# Mutations in a minibinder against the enamine deaminase RidA

A tryptophan was the most distinctive residue of the site on the target, the enamine deaminase RidA (YjgF/YER057c/UK114 family) from Alphaproteobacteria. It lay on a largely helical surface, among alanines, a phenylalanine, a valine and several glutamates.

Target sequence: MIRHHLKSADAQGLSAVRSSSIAVVNGTAHMTVIPPLPIRHDQTAAEQAAAIFQEIERRLESVGSSKSRIAHITIWLSHLMYFQEVTEVWNEWVDPANPPVRACAQVNLANKNLKVEMIVVADAS

Starting minibinder, 67 residues: SELEGLSPRQRRIARAIRRKARENGVTLTREQFLELLRASAAGRMLALTFPNGVSIGVTRNKVWVFR

Predicted starting complex, target first:
Amino acid sequence: MIRHHLKSADAQGLSAVRSSSIAVVNGTAHMTVIPPLPIRHDQTAAEQAAAIFQEIERRLESVGSSKSRIAHITIWLSHLMYFQEVTEVWNEWVDPANPPVRACAQVNLANKNLKVEMIVVADAS
Amino acid sequence: SELEGLSPRQRRIARAIRRKARENGVTLTREQFLELLRASAAGRMLALTFPNGVSIGVTRNKVWVFR
Repeated sequence: MIRHHLKSADAQGLSAVRSSSIAVVNGTAHMTVIPPLPIRHDQTAAEQAAAIFQEIERRLESVGSSKSRIAHITIWLSHLMYFQEVTEVWNEWVDPANPPVRACAQVNLANKNLKVEMIVVADAS
Repeated sequence: SELEGLSPRQRRIARAIRRKARENGVTLTREQFLELLRASAAGRMLALTFPNGVSIGVTRNKVWVFR
């Protein structure tokens, strides 16, 4: 069984990509998360990561999950120069008893101001 | 005071929230201060953005300032 949770009113035509905020497949939650719009050019990668972590928690709660139940996070950085500052926020944020599997790589991201995007898989059963 | 009954970590976080707000021109309401402190105590990420464009964030052990 799969459930798709629709994004809010920002699903505005083709300029807003039609995608789910979270999908639950057989008790497994899947999401991708960017910082909330607008993404300002002067936001640091640490600030973007903090906003993403807050949003991850909010979305997980909406499906009865929590950060302690995250299995995997893939982190896409627009530049490797952001690695240390994002990792510092990560280390303070993760549940130290239940850290997720992590991958972190540089990727050309779809927005010039976007420095960090995350892909999350969590237990939601 | 609001600091009574807090652990040493929570007292440090409480003081850091107030200090960083003052240093960055942010006026915290009691409700905003307690919201940040409770999120930190629960090990949750929370960031609040203020009219001057400054954001104050918390994790369990650290207070963050973003501009």

All structures and all effects of mutations were predicted by computation rather than measured. Each trial was made from, and compared with, the current lead, meaning the best design up to that point.

## Trial 1: Asn61→Asp

With Asn61→Asp, the design was expected to be a weaker binder, so the starting sequence remained the current lead. Binder Asn61, in a loop, had only grazed target Glu92. No reliable pose emerged for the variant, although a negative charge beside that glutamate may have been unfavorable.

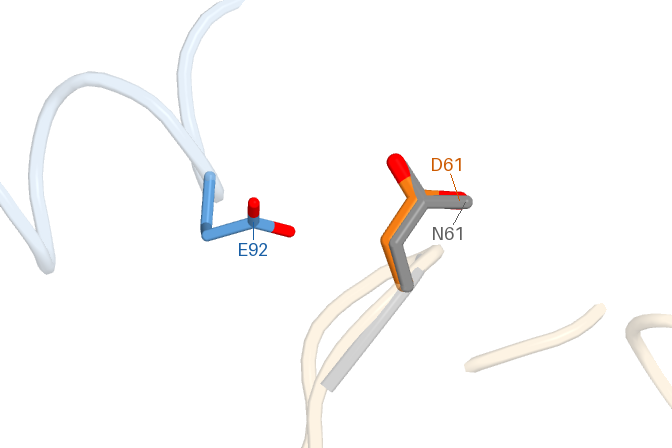
Asn61→Asp laid onto the earlier design's pose, with the old side chain in gray, the new one in orange and target Glu92 in blue. These views use one predicted model apiece and draw its polar contacts as dashes; a bond that most other predictions lack is treated as absent in the text.

## Trial 2: Thr59→Tyr

Thr59→Tyr was expected to give a weaker binder and was not kept. On the binder's second strand, Thr59 had rested against target Glu92 and Trp93. The variant could not be placed with confidence, perhaps because a large ring did not fit where the compact threonine had.

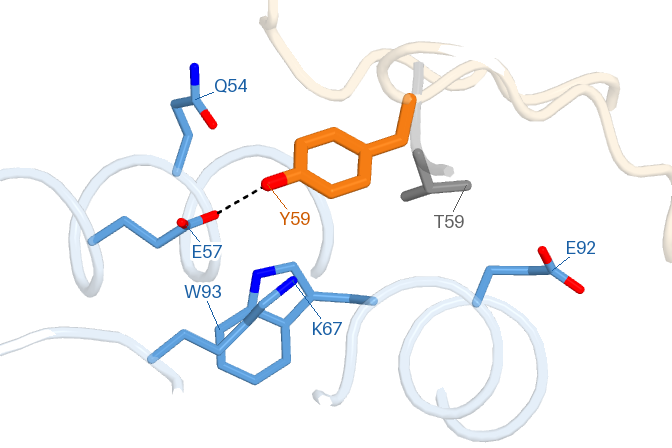
Thr59→Tyr with target Gln54, Glu57, Lys67, Glu92 and Trp93.

## Trial 3: Gly43→His

The Gly43→His variant was expected to be a stronger binder and became the current lead. The binder's loop glycine had offered only a backbone hydrogen bond to target Lys67. Histidine preserved that bond, packed against the same lysine and hydrogen-bonded to the backbone of target Glu92. Its flat, polar ring probably helped by supplying both surface and a bonding group where there had been no side chain.

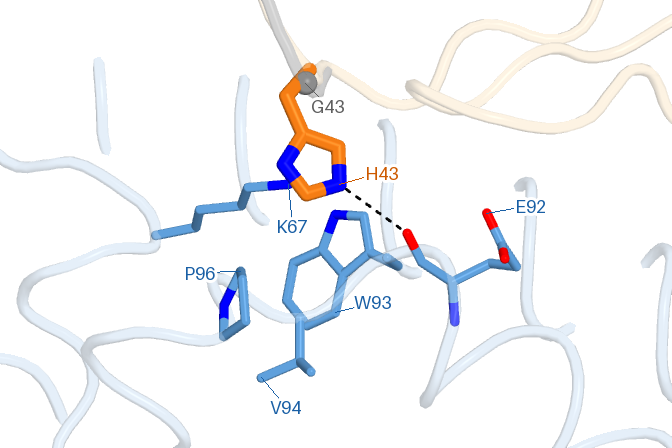
Gly43→His with target Lys67, Glu92, Trp93, Val94 and Pro96.

## Trial 4: Arg44→Gln

A much weaker binder was expected from Arg44→Gln, which was discarded. In the binder's loop, Arg44 had lain against target Glu57 and formed a salt bridge with target Glu61. The shorter, neutral glutamine could not form such a bridge, but without a dependable pose it was unclear whether charge, shape or something else mattered.

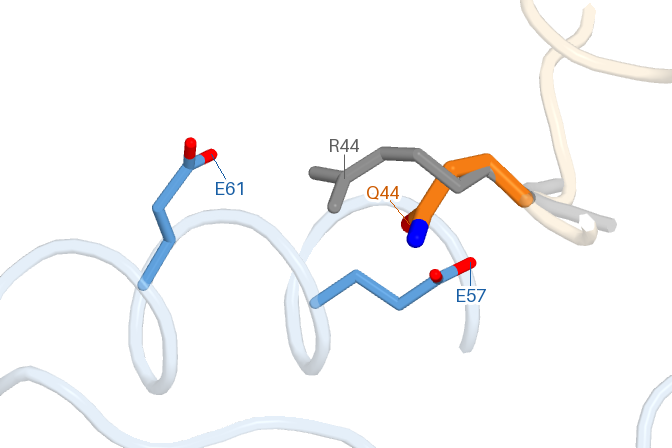
Arg44→Gln laid onto the earlier design's pose, with target Glu57 and Glu61.

## Trial 5: Asn61→Thr

Asn61→Thr was expected to make a weaker binder, and asparagine stayed. Where asparagine had scarcely reached target Glu92, threonine hydrogen-bonded to it through both backbone and side chain. Binder Arg44 also gained a salt bridge with target Glu57, while binder Thr59 lost its packing against target Trp93. That loss may have outweighed the new polar contacts, which must compete with water.

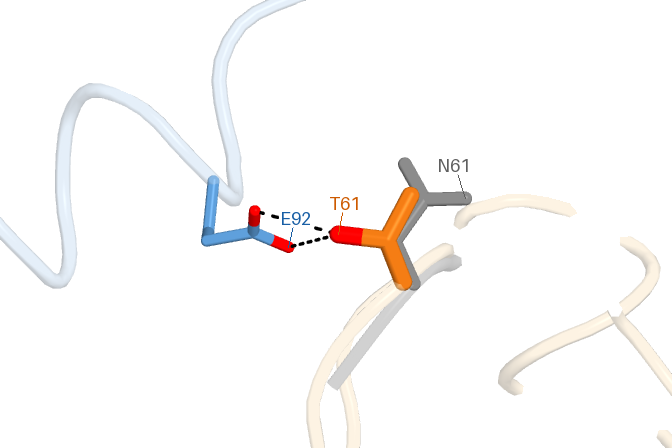
Asn61→Thr with target Glu92.

## Trial 6: Ala47→Leu

After Ala47→Leu, the design was expected to be a stronger binder, and Leu47 joined His43 in the current lead. This position on the binder's first strand kept its backbone hydrogen bond to target Gln54 and now also covered target Ala50 and Ala51. The small helical alanines plausibly offered a nonpolar patch that the longer leucine could reach. Elsewhere, binder Arg44 gained a salt bridge with target Glu57.

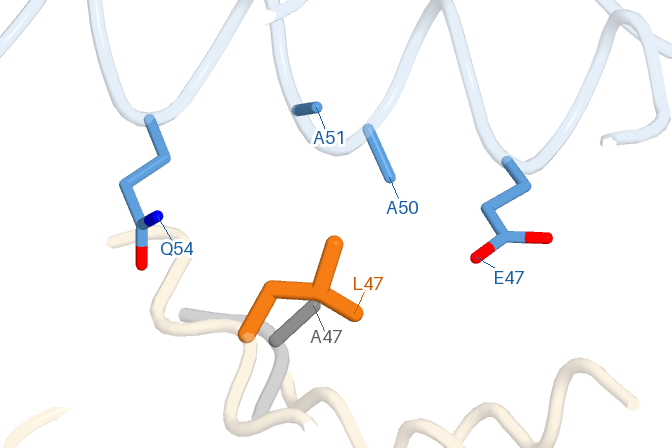
Ala47→Leu with target Glu47, Ala50, Ala51 and Gln54.

## Trial 7: Met45→Leu

Met45→Leu left the expected binding strength about the same, and methionine was retained. Both residues, in the binder's loop, packed against target Ala50, Phe53 and Gln54 and made a backbone hydrogen bond to target Glu57. Leucine also reached target Trp93, whereas binder Thr59 lost that contact and gained a hydrogen bond to target Glu92. A nonpolar side chain of similar size apparently served equally well.

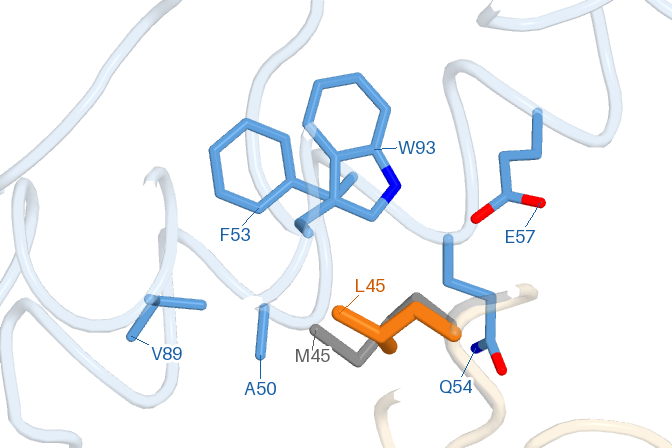
Met45→Leu with target Ala50, Phe53, Gln54, Glu57, Val89 and Trp93.

## Trial 8: Phe66→Leu

The Phe66→Leu design was expected to be a much weaker binder and was set aside. From the binder's third strand, Phe66 had spanned target Ala46, Glu47 and Ala50, but leucine no longer reached Ala50. New packing of binder Trp64 against target Glu88, and backbone hydrogen bonds from binder Arg67 to target Thr44, did not compensate. The broad ring probably covered this stretch of helix better.

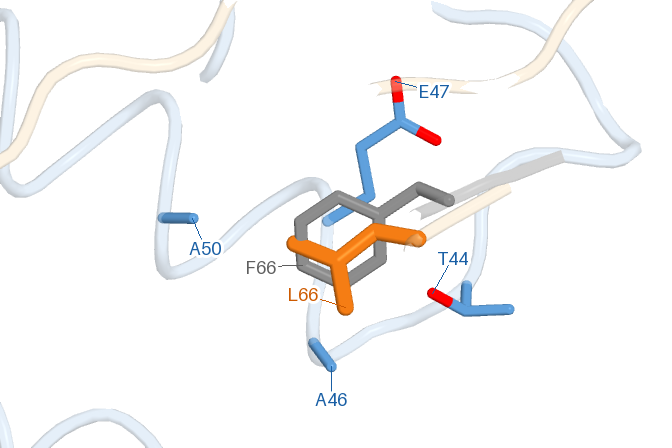
Phe66→Leu with target Thr44, Ala46, Glu47 and Ala50.

## Trial 9: Leu47→Asp and Phe66→His

Together, Leu47→Asp and Phe66→His were expected to yield a much weaker binder, and neither was kept. The original binder residues had between them covered target Ala46, Glu47, Ala50 and Ala51, whereas the variant had no trustworthy pose. Charged or polar groups likely suited this alanine-rich surface poorly, though the two effects could not be separated.

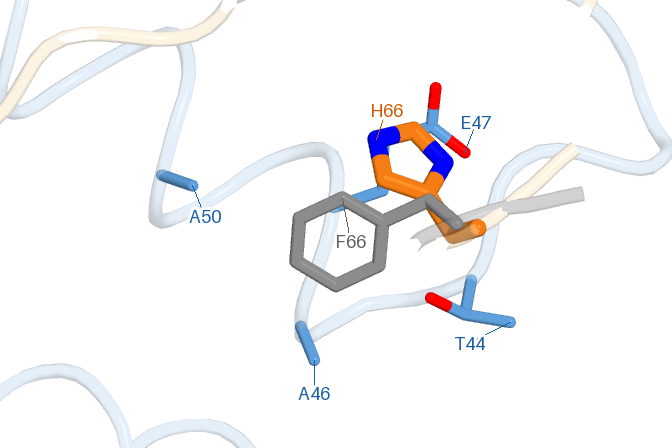
Phe66→His laid onto the earlier design's pose, with target Thr44, Ala46, Glu47 and Ala50.

## Trial 10: Met45→Lys and Arg67→Trp

The variant carrying Met45→Lys and Arg67→Trp was expected to be a far weaker binder and was dropped. Binder Met45 had nestled against target Ala50, Phe53 and Gln54, while the binder's terminal Arg67 had merely brushed target Arg40. The new complex was too uncertain to interpret. Burying a lysine's charge was a plausible cost, but the tryptophan may also have contributed.

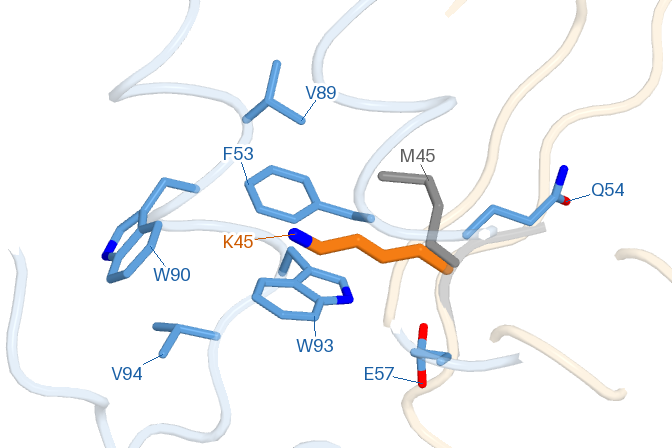
Met45→Lys laid onto the earlier design's pose, with target residues including Phe53, Gln54, Glu57 and Trp93.

## Trial 11: Met45→Tyr

Met45→Tyr was expected to produce a much weaker binder, leaving the current lead unchanged. No convincing arrangement replaced methionine's contacts with target Ala50, Phe53 and Gln54. Since leucine had been tolerated, tyrosine's rigid bulk or its hydroxyl was the likely difficulty.

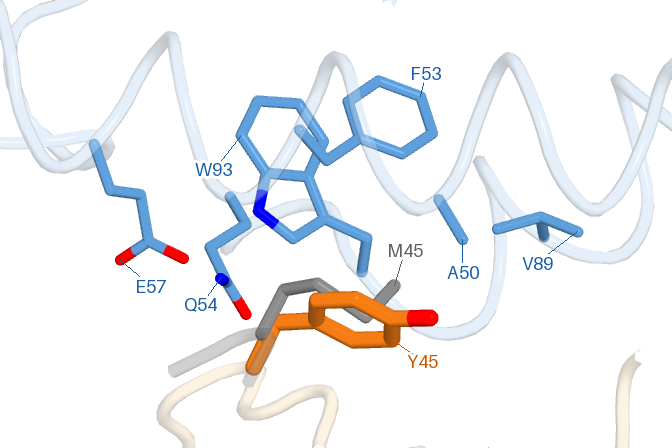
Met45→Tyr with target Ala50, Phe53, Gln54, Glu57, Val89 and Trp93.

## Trial 12: Phe66→Asn

With Phe66→Asn, a much weaker binder was expected, so phenylalanine stayed. Asparagine touched target Glu47 and hydrogen-bonded to its backbone, but gave up the ring's contacts with target Ala46 and Ala50. Target Trp93 now met binder Met45 instead of Thr59, and binder Thr59 and the Asn61 backbone gained hydrogen bonds to target Glu92. The added bonds seemed a poor exchange for nonpolar coverage of the alanines.

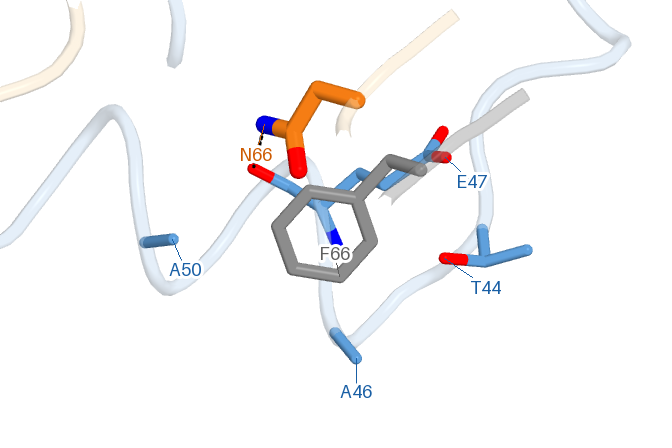
Phe66→Asn with target Thr44, Ala46, Glu47 and Ala50.

## Trial 13: Thr59→Arg

The Thr59→Arg variant was expected to be a far weaker binder and was not carried forward. Threonine had packed against target Glu92 and Trp93. Arginine could in principle have paired with that glutamate, yet no reliable pose was found. Taken with the tyrosine result, this suggested limited room at the position.

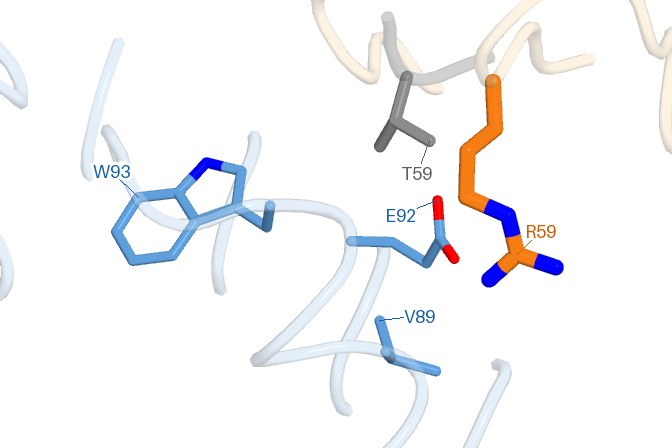
Thr59→Arg with target Val89, Glu92 and Trp93.

## Trial 14: Met45→Asp and Thr59→Ser

Combining Met45→Asp with Thr59→Ser was expected to give a much weaker binder, and both were discarded. The variant's placement was uncertain. Aspartate would have brought a negative charge near target Phe53 and Glu57, where methionine had sat, and serine lacked a methyl group that may have helped threonine pack against target Glu92 and Trp93. Either mutation could have contributed.

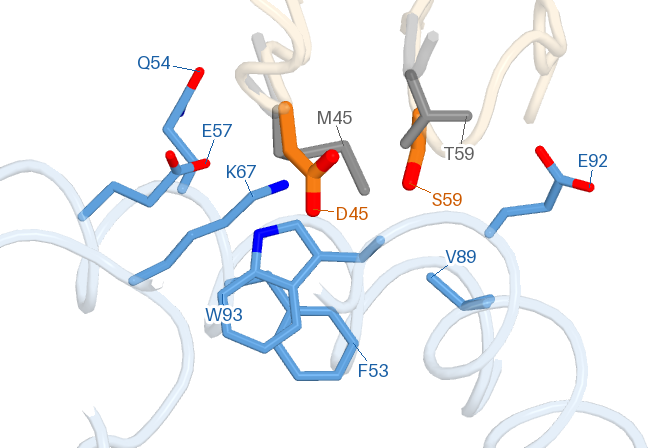
Met45→Asp and Thr59→Ser laid onto the earlier design's pose, with target residues including Phe53, Glu57, Glu92 and Trp93.

## Trial 15: Leu47→Arg and Lys62→His

For Leu47→Arg with Lys62→His, the expectation was a much weaker binder, and the current lead stood. Binder Leu47 had covered target Ala50 and Ala51, and Lys62, on the binder's third strand, had leaned against target Glu92. No new contacts could be assigned with confidence. A charged group over the alanines was a possible cause, but neither mutation was tested alone.

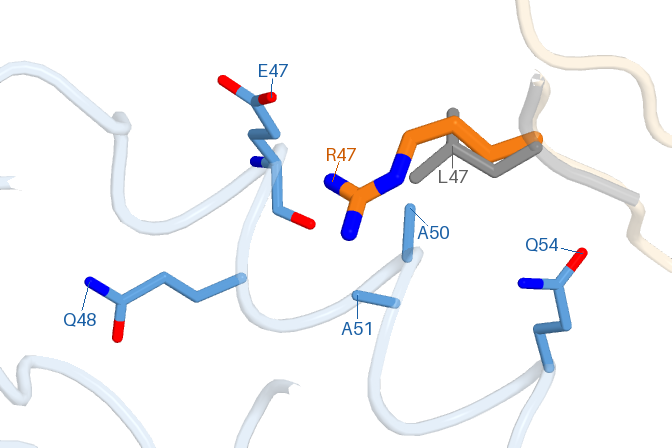
Leu47→Arg laid onto the earlier design's pose, with target Glu47, Gln48, Ala50, Ala51 and Gln54.

## Trial 16: Arg44→His and Leu46→Lys

The design with Arg44→His and Leu46→Lys was expected to be a stronger binder, and both mutations entered the current lead. Binder His44 still packed against target Glu57, and a hydrogen bond to it replaced arginine's salt bridges with target Glu57 and Glu61. On the binder's first strand, Lys46 only skimmed target Gln54, as leucine had. The salt bridges thus appeared dispensable here, but the contacts did not clearly explain the gain, and neither mutation could be credited alone.

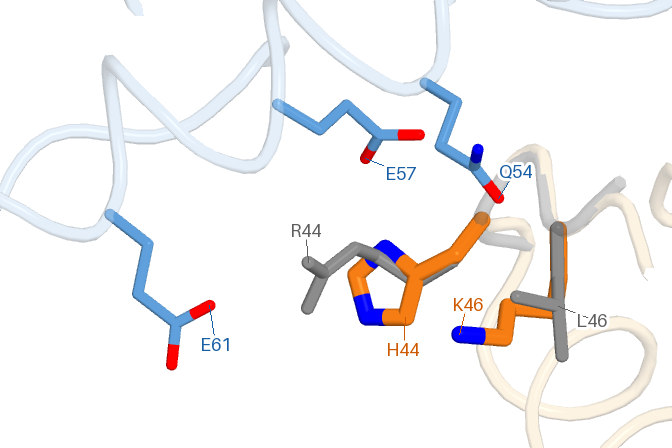
Arg44→His and Leu46→Lys with target Gln54, Glu57 and Glu61.

## Trial 17: Phe66→Leu

Phe66→Leu, now made in the updated lead, was expected to give a much weaker binder and was rejected. Leucine touched only target Glu47, losing both Ala46 and Ala50, while binder Arg67 gained a backbone hydrogen bond to that glutamate. As in trial 8, the smaller side chain seemed unable to cover the helix as the ring had.

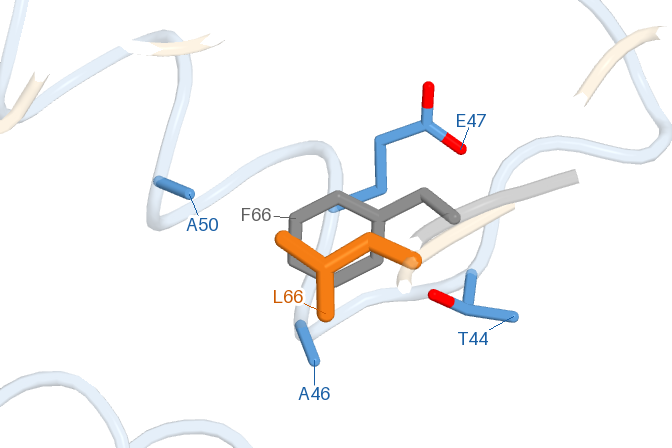
Phe66→Leu with target Thr44, Ala46, Glu47 and Ala50.

## Trial 18: Arg67→Val

The Arg67→Val variant was expected to bind about as strongly as the current lead, which was retained. Binder Arg67 had made a backbone hydrogen bond to target Arg40, whereas valine made no persistent contact. That bond at the end of the chain probably contributed little.

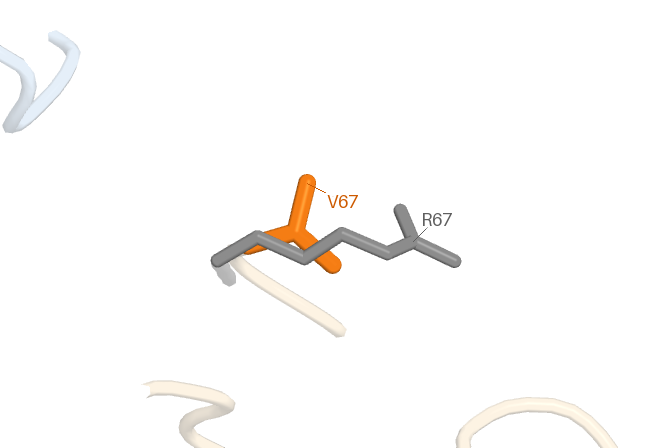
Arg67→Val, with no target residue close enough to be drawn.

## The design with Gly43→His, Arg44→His, Leu46→Lys and Ala47→Leu

The best design overall came from trial 16 and carried these four mutations. It was expected to be a much stronger binder than the starting design, and its interface was predicted with confidence.

Final sequence: SELEGLSPRQRRIARAIRRKARENGVTLTREQFLELLRASAAHHMKLLTFPNGVSIGVTRNKVWVFR

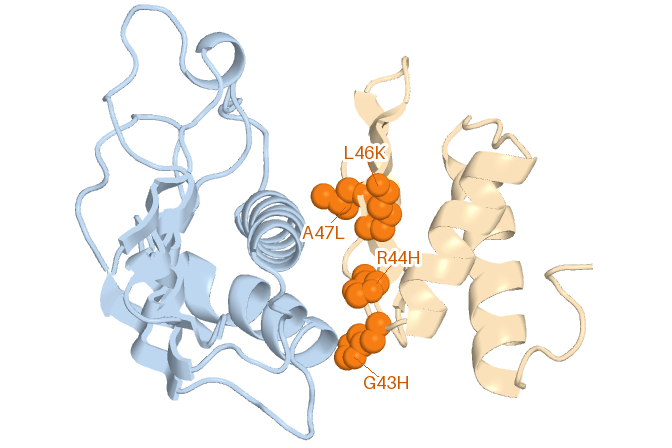
The whole final complex, with the target in pale blue, the binder in pale orange and the side chains that differ from the start as orange spheres.

## What the predictions favored against this target

The predictions favored nonpolar coverage of the target's helical surface from Ala46 to Gln54. On the binder, this meant phenylalanine at position 66 over target Ala46, Glu47 and Ala50, leucine at 47 over target Ala50 and Ala51, and methionine or leucine at 45 against target Ala50, Phe53 and Gln54. Backbone hydrogen bonds from binder positions 43, 45 and 47 reached target Lys67, Glu57 and Gln54, respectively.

Beside this patch, histidine was favored at binder position 43, where it ultimately packed against target Lys67 and hydrogen-bonded to the backbone of target Glu92 and Trp93. Binder His44, against target Glu57, was supported only as a pair with Lys46. A compact threonine at binder position 59 suited target Glu92 and Trp93. Binder Lys62 and Trp64 also lay against target Glu92, with Trp64 reaching target Val89, but their individual importance was untested.

The predictions argued against tyrosine or arginine at binder position 59, tyrosine at 45, glutamine at 44, aspartate or threonine at 61, and smaller or polar residues at 66. Charges at 45 or 47 also fared badly, although they were tried only alongside other mutations. Extra hydrogen bonds did not rescue predicted binding when packing on the target's alanines was lost.